The binder, an antibody Fv, covered a surface of helices, strands and loops on the tail completion protein gp17 of Wohlfahrtiimonas chitiniclastica. On this surface, charged side chains lay among hydrophobic ones and exposed backbone groups.

Target sequence: MNQLIFNLFYQDDELKKLLTHKGMPQIFSGGLAPLDGALPYVTWQIISKVPTQTMGNQTKNNRSRIQFDIYSSDERQALQIQKLFNQRLERIGYVLRSAGPMREPETKHYRISQDVSFITGDLYE

Starting design: VH: QVQLQQWGAGLLKPSETLSLTCAVYGGSIISAPWSWIRQPPGKGLEWIGEITRSLAIYYNPSLKSRVTMSVDTSKNQFSLKVSSVTAADTAVYFCARINLDMRGMDVWGKGTTVTVSS VL: QSVLTQPPSASGTPGQRVSISCSGSSSELASLDVWWYQQLPGTAPKLLIFFNNNRPSGVPDRFSGSKSGTSASLAISGLRSEDEADYYCAALPPSLSANVFGTGTKVTVL

The two are predicted to dock like this:
Amino acid sequence: MNQLIFNLFYQDDELKKLLTHKGMPQIFSGGLAPLDGALPYVTWQIISKVPTQTMGNQTKNNRSRIQFDIYSSDERQALQIQKLFNQRLERIGYVLRSAGPMREPETKHYRISQDVSFITGDLYE
Amino acid sequence: QVQLQQWGAGLLKPSETLSLTCAVYGGSIISAPWSWIRQPPGKGLEWIGEITRSLAIYYNPSLKSRVTMSVDTSKNQFSLKVSSVTAADTAVYFCARINLDMRGMDVWGKGTTVTVSS
Amino acid sequence: QSVLTQPPSASGTPGQRVSISCSGSSSELASLDVWWYQQLPGTAPKLLIFFNNNRPSGVPDRFSGSKSGTSASLAISGLRSEDEADYYCAALPPSLSANVFGTGTKVTVL
Repeated sequence: MNQLIFNLFYQDDELKKLLTHKGMPQIFSGGLAPLDGALPYVTWQIISKVPTQTMGNQTKNNRSRIQFDIYSSDERQALQIQKLFNQRLERIGYVLRSAGPMREPETKHYRISQDVSFITGDLYE
Repeated sequence: QVQLQQWGAGLLKPSETLSLTCAVYGGSIISAPWSWIRQPPGKGLEWIGEITRSLAIYYNPSLKSRVTMSVDTSKNQFSLKVSSVTAADTAVYFCARINLDMRGMDVWGKGTTVTVSS
Repeated sequence: QSVLTQPPSASGTPGQRVSISCSGSSSELASLDVWWYQQLPGTAPKLLIFFNNNRPSGVPDRFSGSKSGTSASLAISGLRSEDEADYYCAALPPSLSANVFGTGTKVTVL
């Protein structure tokens, strides 16, 4: 899962340029954030993982629901990252819900929140 | 239930533009991604590209400079163009639907044989 | 770079088990899911296996897939004359830009 999510963002040249700061990827799991407060950045967390029945006679895959949060000081940049991410995502999954951009009360940063569904084989259990 | 019919010019001269069309029956073109695949005589399958549900297009890097894919939603059709063809572009060309849950090409056209004369 | 290598041919007699390997040339392929397609002579390919080991509706259970490390395998148990076809593995490499088909394996029923 970690490698799949990293590749969604970092294997696209445009997303890589937007999400690199001082040579470091700005993609974080769970509640982590950049130590130096750099923007933009993306966080991700697994909400649920459920084995699925498919049209085949065997069930050897999983549906994972992942929450992604995009943070930026610039509303337009947050929307740009969302657009580029969604274009890549649709090759391996789909968006279940999206909220924002909204301005966080404490930091005054813009946040876009998306729940995403992936269907993967045994390798991502 | 979904069926694909494909057509286009089968015989071309070098430097001409190959143009193929795939029509979708029994489903909406905007409900799934679509792909083009080719197979030279006696050789394996080569992926050409994919049109996603948001109409983003991904091309095989080895073909990217010469290939254009497009969608006509009003006709429920999608198309492939290959410019500046050579004998290396001689192949059977297939269109296919990508199933979102299987992430695989589960419905295929019957193929269009394209020959580029020498 | 992203190359999926298969044996060029495999053969068996009716009732036997035939296995086809699919392997990648780089460690990045160890984390990839694999698909299998069957192409009967003179026809379009057909999706046979998805996500390493799942069968679409209508595919007989004598077809099975597995994956271990950088290698995947398609097995045909109880081989039948109608199984004589070309078989291709496929994957979407981590760049998510281009699907890759394997080199293909011709299965002959003796």

Binder residues are marked HC (heavy chain) or LC (light chain), and unmarked residues belong to the target. Numbering is sequential along each chain. All structures were computed, so every effect on binding is a prediction rather than a measurement.

In the starting model, HC E50 formed a salt bridge with R91, HC D101 formed another with R63, and HC T52 and HC S54 hydrogen-bonded to E90. The light chain touched R91, K60 and the stretch from I119 to Y124. Each mutant was built on the best design so far, called the parent, and compared with it.

## Mutant 1: LC L32I

LC L32I, in CDR-L1, ranked level with the parent and was not kept. The leucine had only grazed L123 and Y124, and isoleucine made no consistent contact, suggesting that this side chain contributed little to the interface.

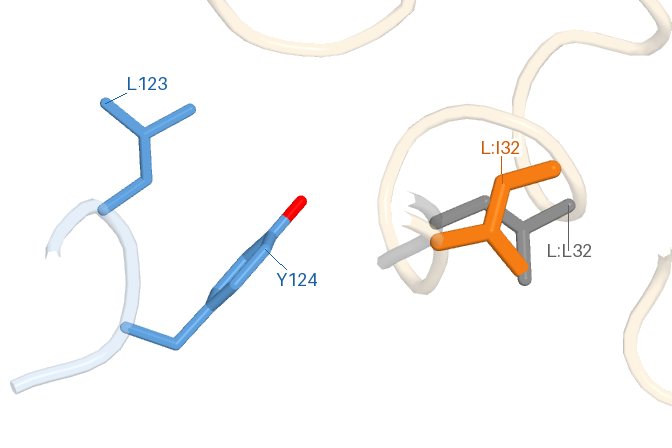
LC L32I near L123 and Y124, with the old side chain gray, the new one orange and target residues blue. These views use one predicted model apiece and draw its polar contacts as dashes; the text goes by what most predictions agree on, which may be fewer bonds.

## Mutant 2: LC N54K

The CDR-L2 edit LC N54K was computed to be neutral and was set aside. Asparagine had rested against K60, whereas lysine also reached T59, hydrogen-bonded to the K60 backbone and formed a salt bridge with D122. Neighboring LC N53 lost its contact with K60. The cost of desolvating and ordering a lysine may have offset the gains.

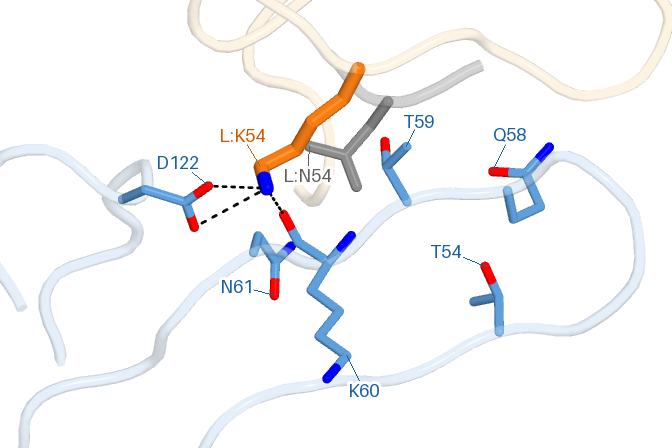
LC N54K with T59, K60, N61 and D122.

## Mutant 3: HC D101V

HC D101V, in CDR-H3, was a poorer predicted binder. Valine preserved the packing against I119 but could not replace the salt bridge to R63, and light-chain contacts with K60 and L123 also disappeared. Loss of the charge pair was the likeliest cause.

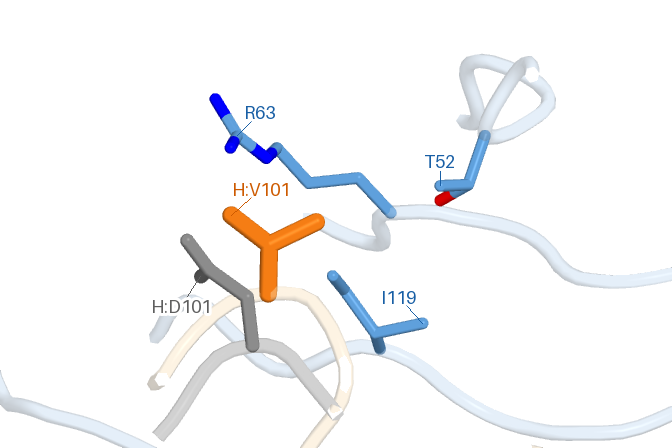
HC D101V beside R63 and I119.

## Mutant 4: HC R53L + LC R55Q

HC R53L + LC R55Q ranked far worse. In the parent, HC R53 in CDR-H2 had only brushed E90 and Y94, as LC R55 in CDR-L2 had brushed M55. The mutant could not be placed reliably on the target, and these faint contacts explained neither the size of the drop nor which edit caused it.

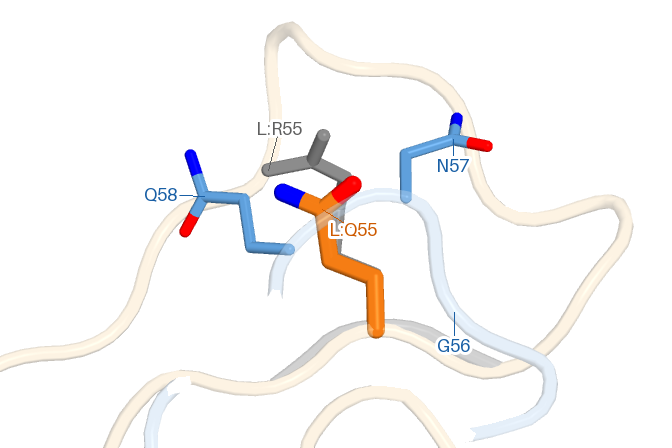
LC R55Q, overlaid on the parent's pose, near G56, N57 and Q58.

## Mutant 5: HC D101E

HC D101E left the ranking essentially unchanged, so the parent stayed. Glutamate retained both the salt bridge with R63 and the packing against I119. Taken with the valine result, this suggested that negative charge mattered more here than side-chain length.

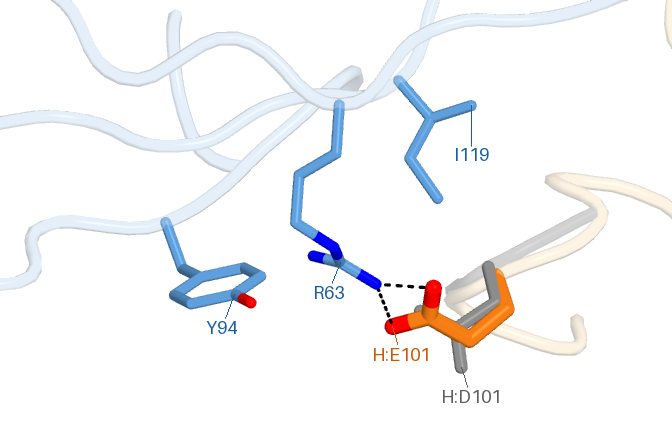
HC D101E with R63, Y94 and I119.

## Mutant 6: LC P94T

LC P94T, in CDR-L3, was a comparable predicted binder and was not adopted. Proline had lightly touched N7, Q11 and R88. Threonine settled against N7, while the framework residue LC K67 lost contact with L123, in what may have been an even exchange.

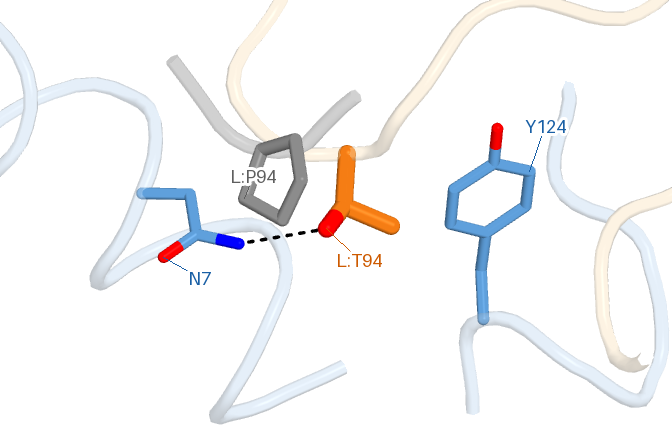
LC P94T with N7 and Y124.

## Mutant 7: LC L92F + LC N99H

The CDR-L3 pair LC L92F + LC N99H was computed to be favorable and became the parent. Like leucine, phenylalanine lay against R91, where an aromatic face could suit the flat, cationic guanidinium group. LC N99 had scarcely reached R91, and histidine made no stable contact.

Elsewhere, HC R53 gained hydrogen bonds to the E90 and G93 backbones and packed against Y94, while LC D33 lost its bond to G121 and LC L96 its contact with I92. Neither edit was tested alone, so the gain could be credited only to the pair.

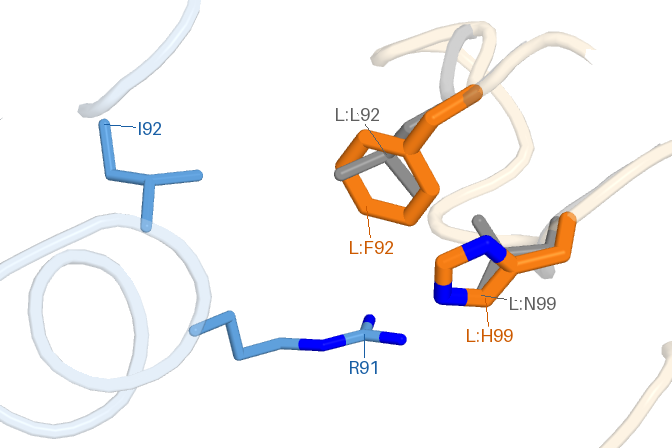
LC L92F + LC N99H near R91 and I92.

## Mutant 8: HC R103L

The CDR-H3 edit HC R103L ranked worse than the new parent. Both side chains packed against I92, so the contacts did not explain the result. Arginine's reach or polarity may have mattered, since it had hydrogen-bonded to the I119 backbone in the starting model.

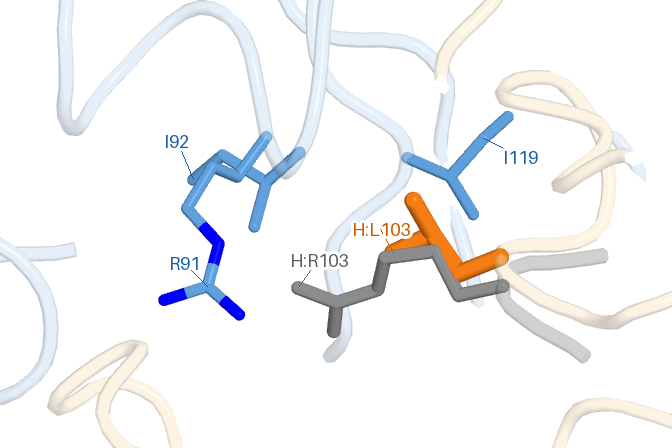
HC R103L with R91, I92 and I119.

## Mutant 9: HC S54P + LC D33I

HC S54P + LC D33I was a far poorer predicted binder and yielded no trustworthy model of the complex. HC S54 in CDR-H2 had hydrogen-bonded to E90 through both backbone and side chain, while LC D33 in CDR-L1 had lain against Y124. Proline lacks both an amide hydrogen and a hydroxyl, which offered a plausible explanation, but the isoleucine could also have been responsible.

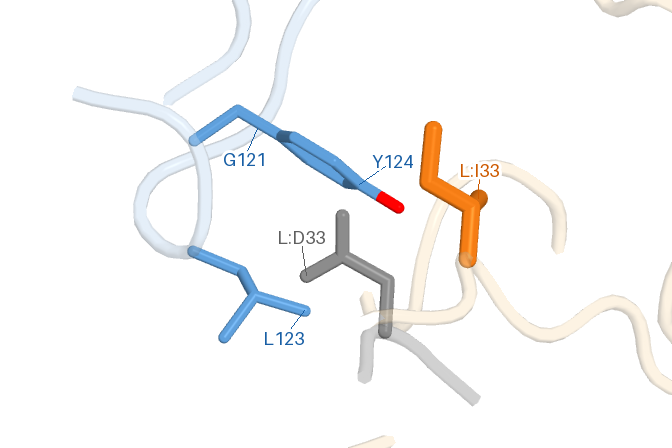
LC D33I near G121, L123 and Y124.

## Mutant 10: HC S54R

HC S54R was computed to be unfavorable. Arginine kept the backbone hydrogen bond to E90, replaced the hydroxyl's bond with a salt bridge, and packed against N86 and E90. A short, well-placed hydrogen bond may have been worth more than a charge pair made by a long, flexible side chain.

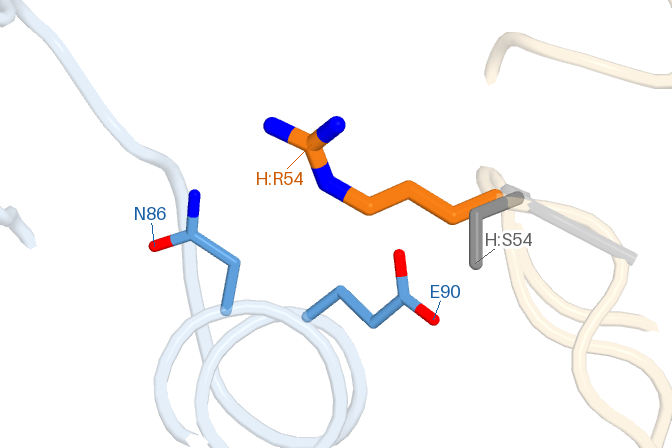
HC S54R beside N86 and E90.

## Mutant 11: LC F51L

LC F51L, in CDR-L2, was a better predicted binder and was carried forward. Leucine maintained the ring's contacts with I119, T120 and G121 and added N61. LC D33 regained its hydrogen bond to the G121 backbone, HC R103 packed against I119, and LC F92 reached I92. The smaller side chain may have let the surrounding loops sit closer to the target.

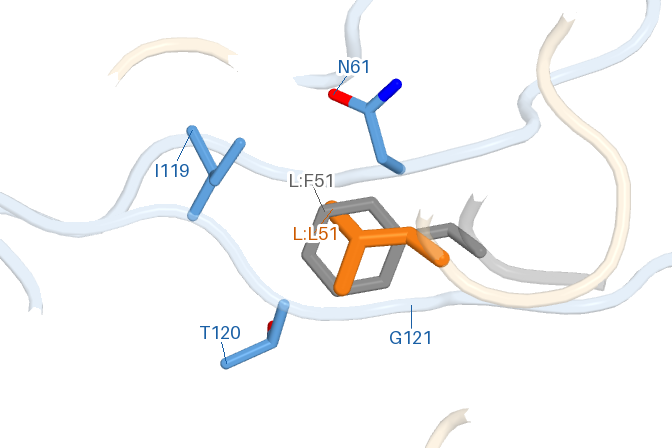
LC F51L with N61, I119, T120 and G121.

## Mutant 12: LC N54H

With LC N54H, the design ranked worse. In this parent, asparagine had packed against N61 and hydrogen-bonded to it. Histidine spread across T59, K60 and N61 and bonded to the K60 backbone instead. As with lysine, wider contact brought no benefit, and the rigid ring may have fitted this polar site less readily.

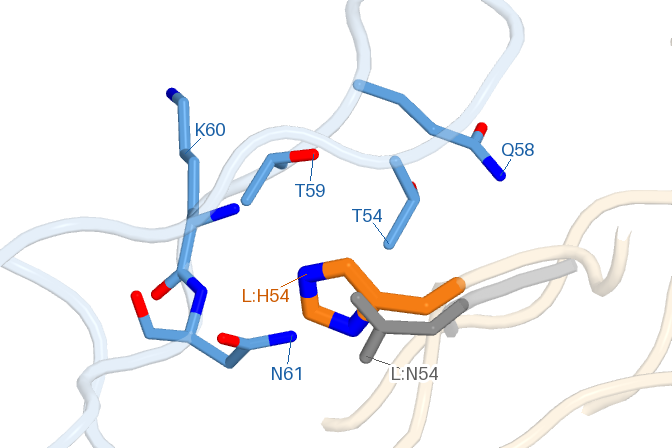
LC N54H near T59, K60 and N61.

## Mutant 13: LC N54L + LC S95T

LC N54L + LC S95T was computed to be strongly unfavorable. Leucine still touched N61 but lost the hydrogen bond, while threonine in CDR-L3 met Q11 as serine had. The contacts of HC R103 with I119, LC D33 with G121 and LC L51 with N61 also vanished. Removing the amide may have unsettled this region, although the effects of the two edits could not be separated.

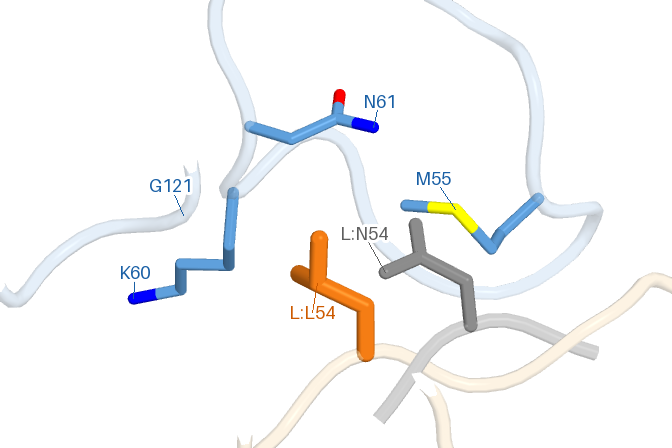
LC N54L with M55, K60, N61 and G121.

## Mutant 14: HC Y58F

HC Y58F, in CDR-H2, ranked better and became the parent. Tyrosine had hydrogen-bonded to the Q87 backbone and leaned on R91, whereas phenylalanine packed along Q87, R88 and R91. HC A56 also came against Q87, although LC S97 lost a hydrogen bond to R88. Without its hydroxyl, the ring was perhaps freer to settle along the helix.

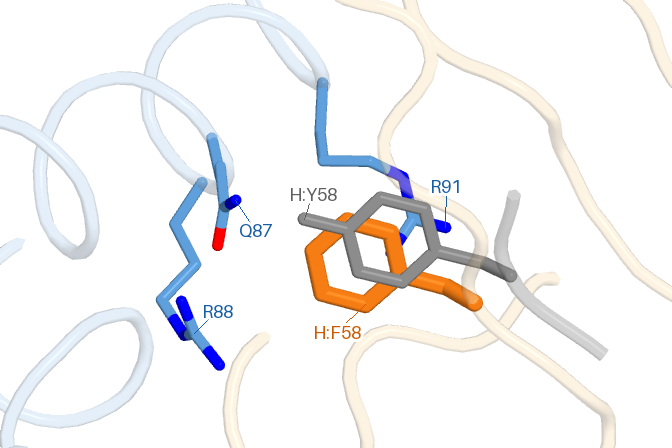
HC Y58F beside Q87, R88 and R91.

## Mutant 15: LC L51Y

LC L51Y was a much poorer predicted binder. Tyrosine touched N61 and I119 but gave up leucine's contacts with T120 and G121. HC L100 also parted from G93, HC R103 stopped packing against I119, and LC N54 lost a bond to the K60 backbone. The preference for leucine over both aromatic residues pointed to limited room, with tyrosine's hydroxyl possibly adding a burial penalty.

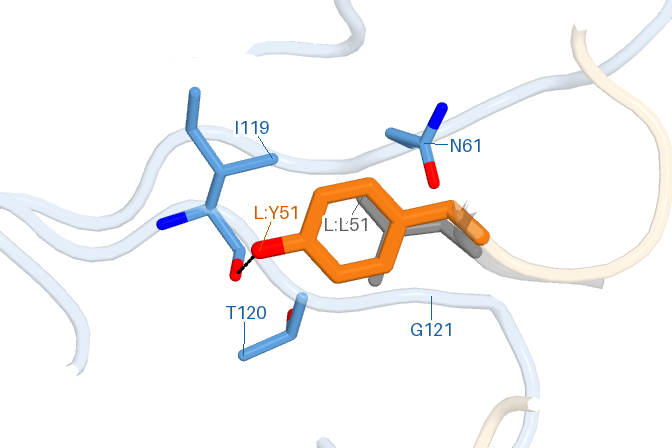
LC L51Y with N61, I119, T120 and G121.

## The resulting design and the target's preferences

The best design carried HC Y58F + LC F51L + LC L92F + LC N99H. It ranked far better than the starting design, and its interface was modeled with confidence.

Final design: VH: QVQLQQWGAGLLKPSETLSLTCAVYGGSIISAPWSWIRQPPGKGLEWIGEITRSLAIFYNPSLKSRVTMSVDTSKNQFSLKVSSVTAADTAVYFCARINLDMRGMDVWGKGTTVTVSS VL: QSVLTQPPSASGTPGQRVSISCSGSSSELASLDVWWYQQLPGTAPKLLIFLNNNRPSGVPDRFSGSKSGTSASLAISGLRSEDEADYYCAAFPPSLSAHVFGTGTKVTVL

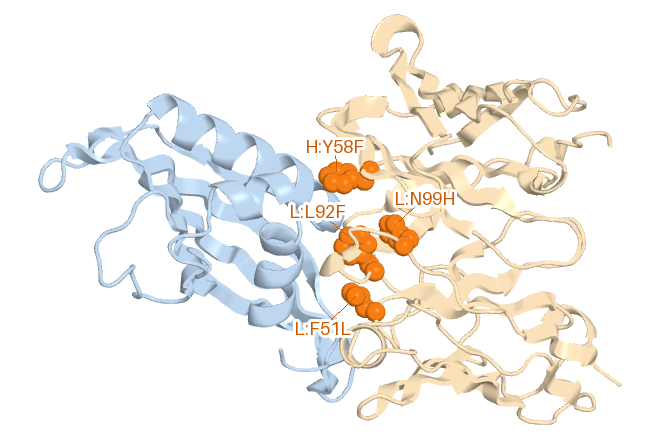
The final complex, with the target pale blue, the binder pale orange and side chains that differ from the start as orange spheres.

Around R91, the predictions favored aromatic packing from HC F58 and LC F92, the latter tested only together with LC H99, alongside the salt bridge from HC E50, which was never varied. Against I119 to G121, they favored a smaller aliphatic side chain, LC L51. The preferred polar partners were an acid of either length at HC position 101 for R63, serine at HC position 54 for E90, and arginine at HC position 103 beside I92 and I119. At LC position 54, facing K60 and N61, no replacement ranked above asparagine, although lysine was tolerated.

The predictions argued against aromatic residues at LC position 51, histidine at LC position 54, arginine at HC position 54, and hydrophobic replacements for the charged CDR-H3 residues. The three double mutants that ranked far worse were also combinations to avoid, although their edits could not be judged individually.